The target was a peptidase M10 serralysin C-terminal domain-containing protein from Alphaproteobacteria, with the sequence: MGNAGANTLNGGAGADLLYGRAGNDTFVFSTALGSSNIDRLTDFAADDTIQLARDGFTALSAGDLASSAFKDLGNTGAVVDSNDRILYNHDTGALSYDADGSGTAKTAIQFAVIDTKVMLTHADFLVA

The site considered here combined loops with short stretches of helix and strand, and presented acidic, polar and nonpolar side chains.

The starting binder, a 122-residue nanobody that could not be placed reliably on the target, had the sequence: QVQLVESGGGSAQPGGSLRLSCAVSGSISNIIAAGWFRQAPGKQRELVARIVTDDGEINYADSVKGRFTISRDNGWNTVYLQSNSLKPEDSAVYYCNVKRFNPALIELYHYWGQGTQVTVSS

The two are predicted to dock like this:
Amino acid sequence: MGNAGANTLNGGAGADLLYGRAGNDTFVFSTALGSSNIDRLTDFAADDTIQLARDGFTALSAGDLASSAFKDLGNTGAVVDSNDRILYNHDTGALSYDADGSGTAKTAIQFAVIDTKVMLTHADFLVA
Amino acid sequence: QVQLVESGGGSAQPGGSLRLSCAVSGSISNIIAAGWFRQAPGKQRELVARIVTDDGEINYADSVKGRFTISRDNGWNTVYLQSNSLKPEDSAVYYCNVKRFNPALIELYHYWGQGTQVTVSS
């Protein structure tokens, strides 16, 4: 069964400092996207989950995030294409959403910073 | 439900090797990732190695790259960690982890084994 100590944290509107502590935590991001709504996840670990609310991330399909929809810009030779919707840079921790599929990081909207800068993949995301 | 049983832990000398195994049983459909974490006394549990099932992407902690290799059998019934060139810093309890997606509830679940101790003498 699942682990004790699991928590769900919601950043809500505004920029927040989110601290999940130990356990399998879920960090939920919803409809208030924009530069004033960039949350910091101070202790995000590889066994935590990022949940993207469907009504805020309308270009994504419900369920686990498709591998084609995720790109880590910190990887050598990374190229953003029109399928990439969730953009992460493990060098800075920045986590952004490309709503219109422009194929460029310049128009993506940052919604979080992962302070721990852990390696992420599409498997760390749930669209619900 | 998914049940995980680790084996293969024990004592090693610096520079030695251990092969950890994780037997995976129960409802193994919709597993989206499987891997190994470790926890040393007084420290947070950290990722060691992980395989993502749909594209086979493998992630390693920087501290083990080039020394540890994760693998699995074709049916995801066993996940392995080949731990070479062991250092005292690798001493920890090693946990097998499986992440499973429930499409009916649109939820992710983590399953953990009980852990196996790895001790590398100083």
């Amino acid at each position: 069964m699942g682990n004790a100590g699991a928590n769900t944290l919601n950043g809500g509107a505004g920029a927040d400092l989110l601290y999940g502590r130990a356990g399998n935590d879920t960090f939920v991001f919803s409809t208030a996207l924009g530069s004033s709504n960039i949350d910091r996840l101070t202790d995000f670990a590889a066994d935590d989950t990022i949940q993207l609310a469907r009504d805020g991330f309308t270009a994504l399909s419900a369920g686990d995030l498709a591998s084609s929809a995720f790109k880590d810009l910190g990887n050598t030779g990374a190229v953003v294409d029109s399928n990439d919707r969730i953009l992460y840079n493990h060098d800075t921790g920045a986590l952004s959403y490309d709503a219109d599929g422009s194929g460029t990081a310049k128009t993506a909207i940052q919604f979080a910073v992962i302070d721990t800068k852990v390696m992420l993949t599409h498997a760390d995301f749930l669209v619900a | 439900q998914v049940q995980l049983v680790e084996s293969g832990g024990g004592s090693a000398q610096p520079g030695g090797s251990l092969r950890l195994s994780c037997a995976v049983s129960g409802s193994i459909s919709n597993i989206i990732a499987a891997g190994w974490f470790r926890q040393a006394p007084g420290k947070q549990r950290e990722l060691v190695a992980r395989i993502v099932t749909d594209d086979g992407e493998i992630n390693y902690a920087d501290s083990v790259k080039g020394r540890f290799t994760i693998s699995r059998d074709n049916g995801w019934n066993t996940v392995y960690l080949q731990s070479n060139s062991l250092k005292p810093e690798d001493s920890a309890v090693y946990y097998c982890n499986v992440k499973r997606f429930n499409p009916a509830l649109i939820e992710l679940y983590h399953y953990w084994g009980q852990g196996t101790q790895v001790t590398v003498s100083s």

Residues are numbered sequentially along each chain, not by an antibody scheme. All structures and outcomes below were computed rather than measured, and remain plausible but untested predictions.

Swapped into the starting design, K99Q impaired predicted binding. Glutamine kept a polar side chain at this CDR3 position but removed its positive charge. Neither design had a dependable binding mode, so no particular contact could explain the loss.

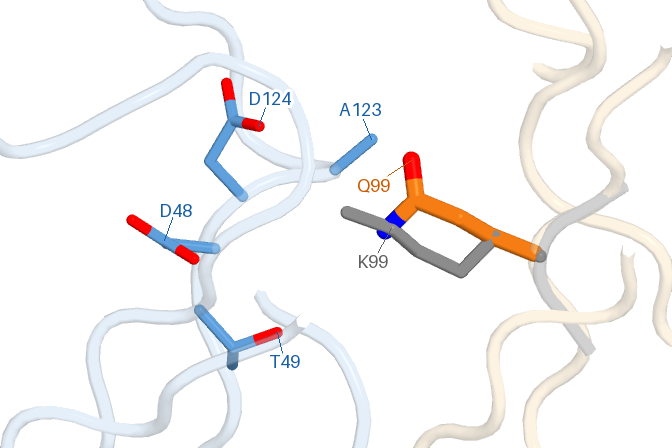
K99Q is shown near target Asp48, Thr49, Ala123 and Asp124, with the old side chain gray, the new one orange and target residues blue. Here and below, any dashes link polar atoms that lie close in one sampled model; a bond that most other predictions lack is treated as absent in the text.

Weaker binding was computed for K99T+L108G. The pair removed a charge and a nonpolar side chain from CDR3, and glycine may have loosened the loop. The binder's placement stayed uncertain.

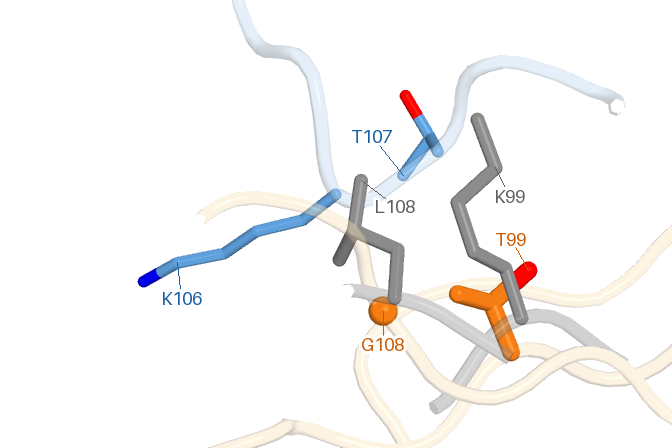
K99T+L108G is shown near target Lys106 and Thr107, with the earlier binder superimposed on the variant.

According to the prediction, R50K+F101H made the binder worse at holding the target. Lysine preserved the charge in CDR2 with fewer hydrogen-bond donors, while histidine put a smaller, more polar ring in CDR3. No reliable interface emerged to show which mattered.

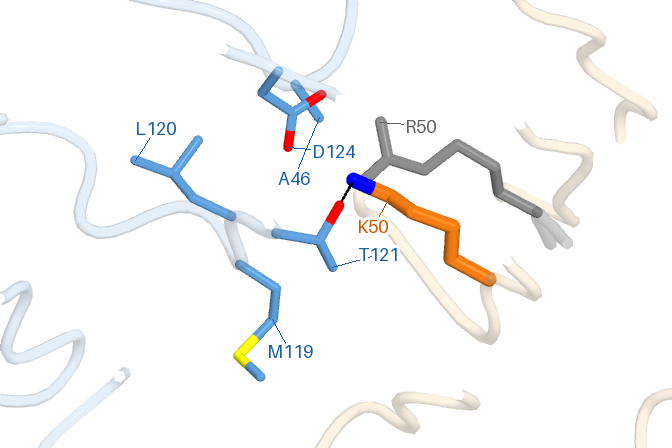
R50K is shown near target Ala46, Met119, Thr121 and Asp124.

In this binder, F101W+L108I reduced modelled binding. Both CDR3 positions stayed hydrophobic, one with a larger ring and the other branching closer to the backbone, but the nanobody still lacked a settled orientation.

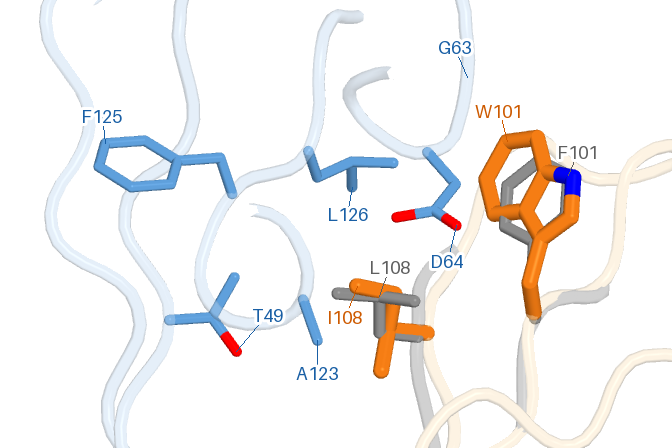
F101W+L108I is shown near target Thr49, Gly63, Asp64, Phe125 and Leu126.

Introduced into the running best, still the starting design, I106T impaired predicted binding. Threonine retained isoleucine's branching while making this CDR3 position smaller and more polar. Its partners on the target could not be assigned.

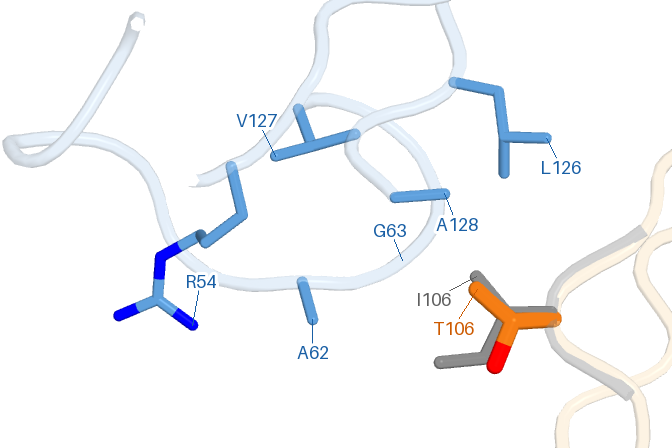
I106T is shown near target Ala62, Leu126 and Ala128.

For V52W+F101H, the computed result was weaker binding. A bulky indole replaced valine in CDR2, and histidine again replaced the CDR3 phenylalanine. Both variants carrying His101 had fared worse, but neither isolated it or gave trustworthy contacts.

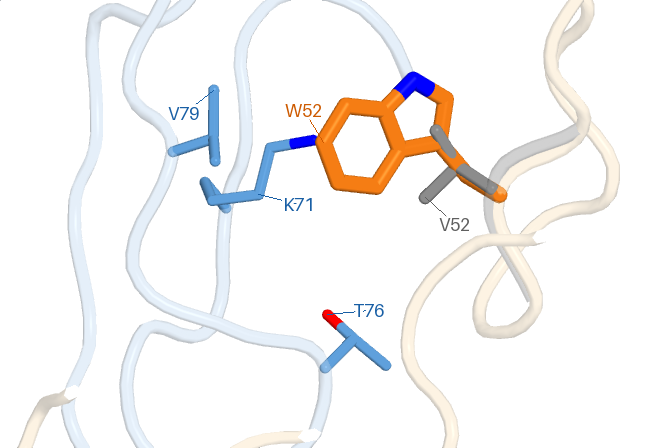
V52W is shown near target Lys71, Thr76 and Val79, with the earlier binder superimposed on the variant.

D54I was predicted to loosen the binder's hold on the target. It exchanged a CDR2 carboxylate for a hydrocarbon side chain unable to form hydrogen bonds. With the complex still poorly defined, the cause remained open.

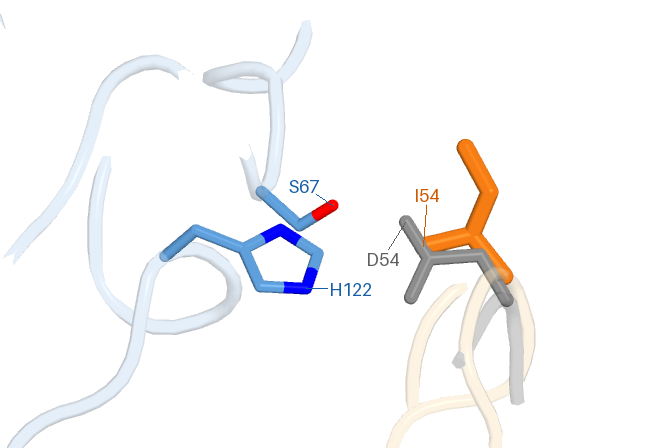
D54I is shown near target Ser67 and His122.

K99V+L108I reduced the expected binding, again without a clear interface. All three variants that removed the charge of binder Lys99 had now lost ground. This suggested that the charge was useful, although only K99Q had changed that position alone.

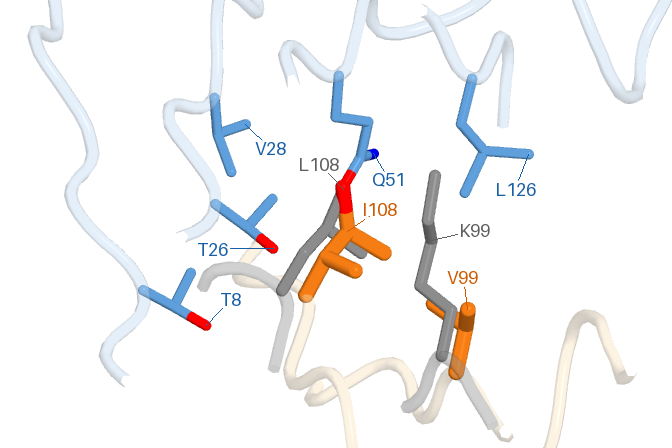
K99V+L108I is shown near target Thr26, Val28, Gln51 and Leu126, with the earlier binder superimposed on the variant.

Placed in the running best, I106P impaired modelled binding. Proline restricts the backbone and removes an amide hydrogen, which may have disturbed CDR3, but there were no dependable contacts to support that reading. The starting design was retained.

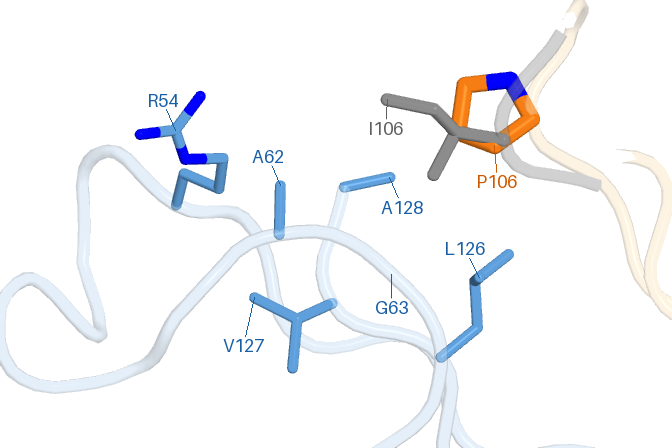
I106P is shown near target Ala62, Leu126 and Ala128.

Much tighter binding was computed for L108F. Whereas Leu108 had no assignable partners, the nanobody now adopted a defined orientation, with Phe108 lying against target Thr49, Asp64, Phe125 and Leu126. The broad, flat ring probably covered this partly nonpolar patch better than leucine could. Glycine and isoleucine had brought no such gain, though each had been paired with another substitution. The L108F variant became the running best.

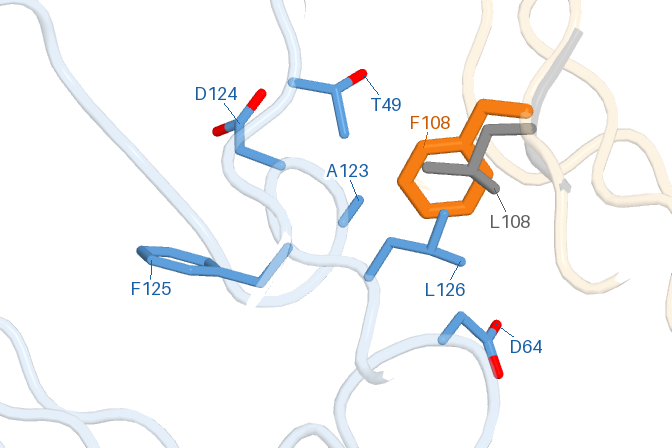
L108F is shown near target Thr49, Asp64, Phe125 and Leu126.

According to the prediction, V52N+K99R made the binder better at holding the target. In CDR2, Val52 had rested against target Ala123, whereas Asn52 met Ser67 and His122 and hydrogen-bonded to the latter. In CDR3, Lys99 had donated a hydrogen bond to the backbone of target Ala123. Arg99 kept that bond, packed against the same residue, reached the backbone of Ala46 and formed a salt bridge with Asp124. Its guanidinium group, able to address several oxygens at once, seemed well suited to this acidic region.

The binder also shifted. Its Ile32 gained contact with target Asp64 and Ala123, and its Leu47 moved from target Ala46 to Met119. Binder Phe37 left target Asp47, and binder Asp54 lost a hydrogen bond to target His122. Neither substitution could be credited alone, and both were carried forward.

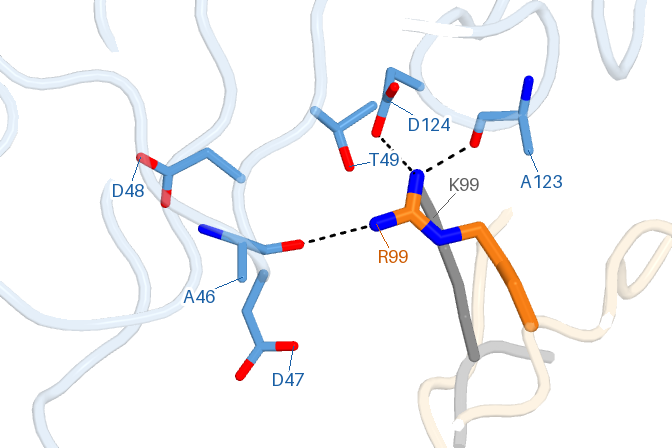
K99R is shown near target Ala46, Asp48, Ala123 and Asp124.

In this binder, I58A+F101L boosted predicted binding. Position 58 in CDR2 made no persistent target contact before or after. In CDR3, Phe101 had touched target Gly63, Asp64 and Leu126, while the smaller Leu101 kept only Gly63. Binder Ile106 gained contact with target Ala128, but binder Asn59 and Phe108 parted from target Met119 and Ala123, respectively, and binder His110 lost its hydrogen bond to the target Asp47 backbone. These contacts did not readily explain the improvement. Both substitutions joined the running best.

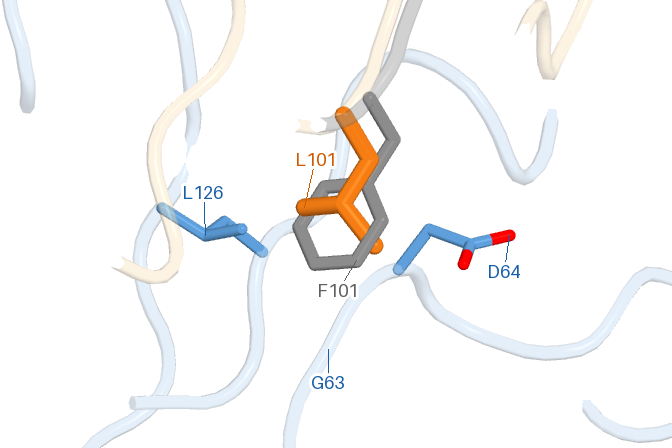
F101L is shown near target Gly63, Asp64 and Leu126.

Swapped into the running best, R99L severely impaired modelled binding. Arg99 had been hydrogen-bonded to the backbones of target Ala46, Asp48 and Ala123 and paired with Asp124. A leucine side chain could supply none of these interactions, and the binder no longer had a reliable placement. This single substitution implied that the polar network anchored the interface, and it was discarded.

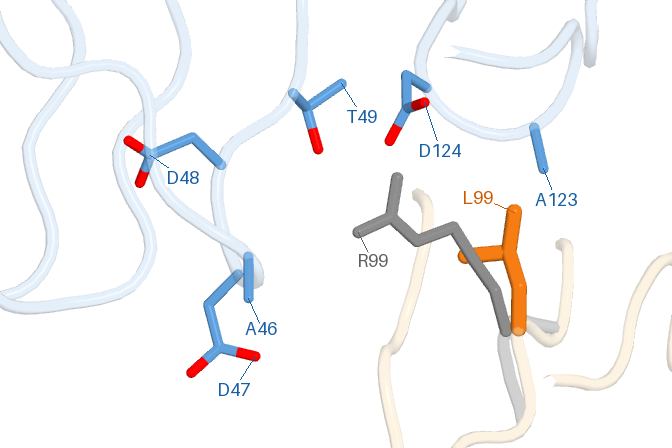
R99L is shown near target Ala46, Asp48, Ala123 and Asp124, with the variant superimposed on the earlier complex.

Weaker binding was computed for D54E+R99K. In CDR2, Asp54 had packed against target Ser67 and hydrogen-bonded to both its side chain and backbone. The longer Glu54 kept only the backbone bond and brought its negative charge near target Asp64. Lys99 retained the links to target Ala123 and Asp124 but lost those to Ala46 and Asp48. Binder Asn52 also left target Ser67, and framework Trp112 lost its packing with target Ala46 and its hydrogen bond to Asp47. Preserving charge was apparently not enough, although the two effects could not be separated. Neither substitution was kept.

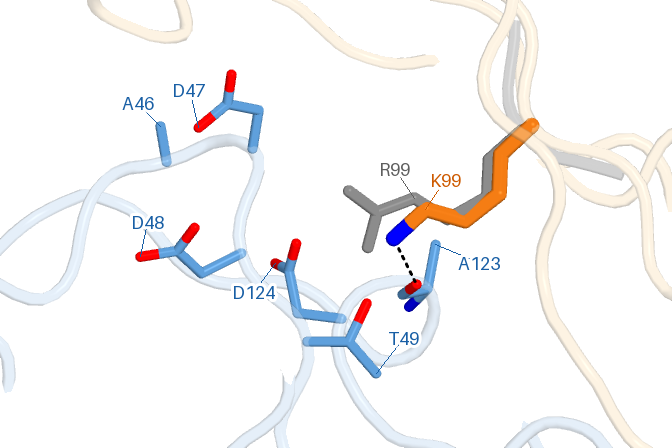
R99K is shown near target Ala46, Asp48, Ala123 and Asp124.

D55L was predicted to make the binder worse at holding the target. Asp55 in CDR2 had hydrogen-bonded to target Ser67, whereas Leu55 only grazed Ser67 and Ser68. Binder Asn52 lost its contact with target Ser67, binder Arg99 traded the backbone of target Ala46 for that of Asp47, and binder His110 moved from target Asp47 to Asn24. These serines probably offered leucine too little nonpolar surface to repay the lost bond, and Asp55 was retained.

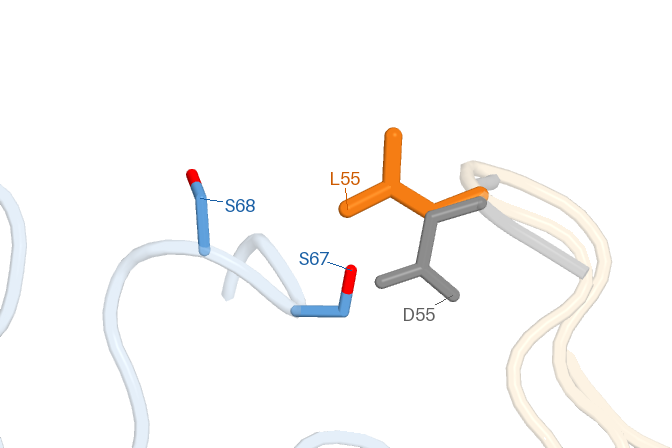
D55L is shown near target Ser67 and Ser68.

The best design overall carried V52N+I58A+K99R+F101L+L108F. It had a confidently modelled interface and far better predicted binding than the starting nanobody.

Its sequence was: QVQLVESGGGSAQPGGSLRLSCAVSGSISNIIAAGWFRQAPGKQRELVARINTDDGEANYADSVKGRFTISRDNGWNTVYLQSNSLKPEDSAVYYCNVRRLNPALIEFYHYWGQGTQVTVSS

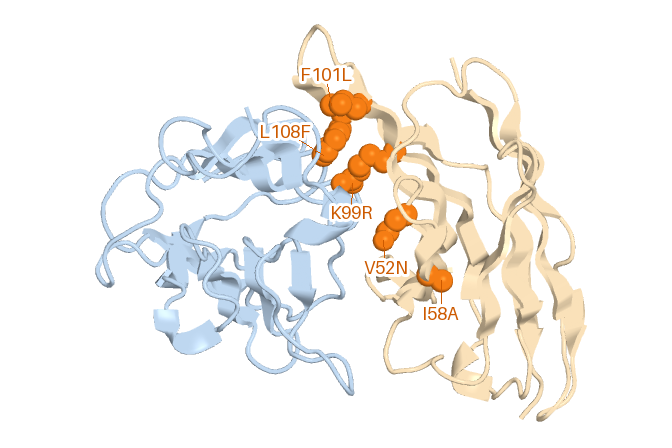
The final complex is shown with the target pale blue, the binder pale orange and the side chains that differ from the start as orange spheres.

For this target, the predictions favored two anchors in CDR3: phenylalanine at 108, against target Thr49, Asp64, Phe125 and Leu126, and arginine at 99, linking target Asp124 with nearby backbone oxygens. Beside them, the binder's aliphatic Leu101 and Ile106 covered target Gly63, Leu126 and Ala128. In CDR2, short polar side chains were favored, with Asn52, Asp54 and Asp55 gathered around target Ser67 and His122, while binder Arg50 engaged target Thr121 and Asp124. Framework Phe37, Arg45 and Trp112 added packing around target Ala46, though they were never varied.

The predictions argued most clearly against leucine in place of binder Arg99, and also against leucine in place of Asp55. They further cautioned against treating like-charged residues as interchangeable, since Glu54 and Lys99 together gave up hydrogen bonds that aspartate and arginine had made.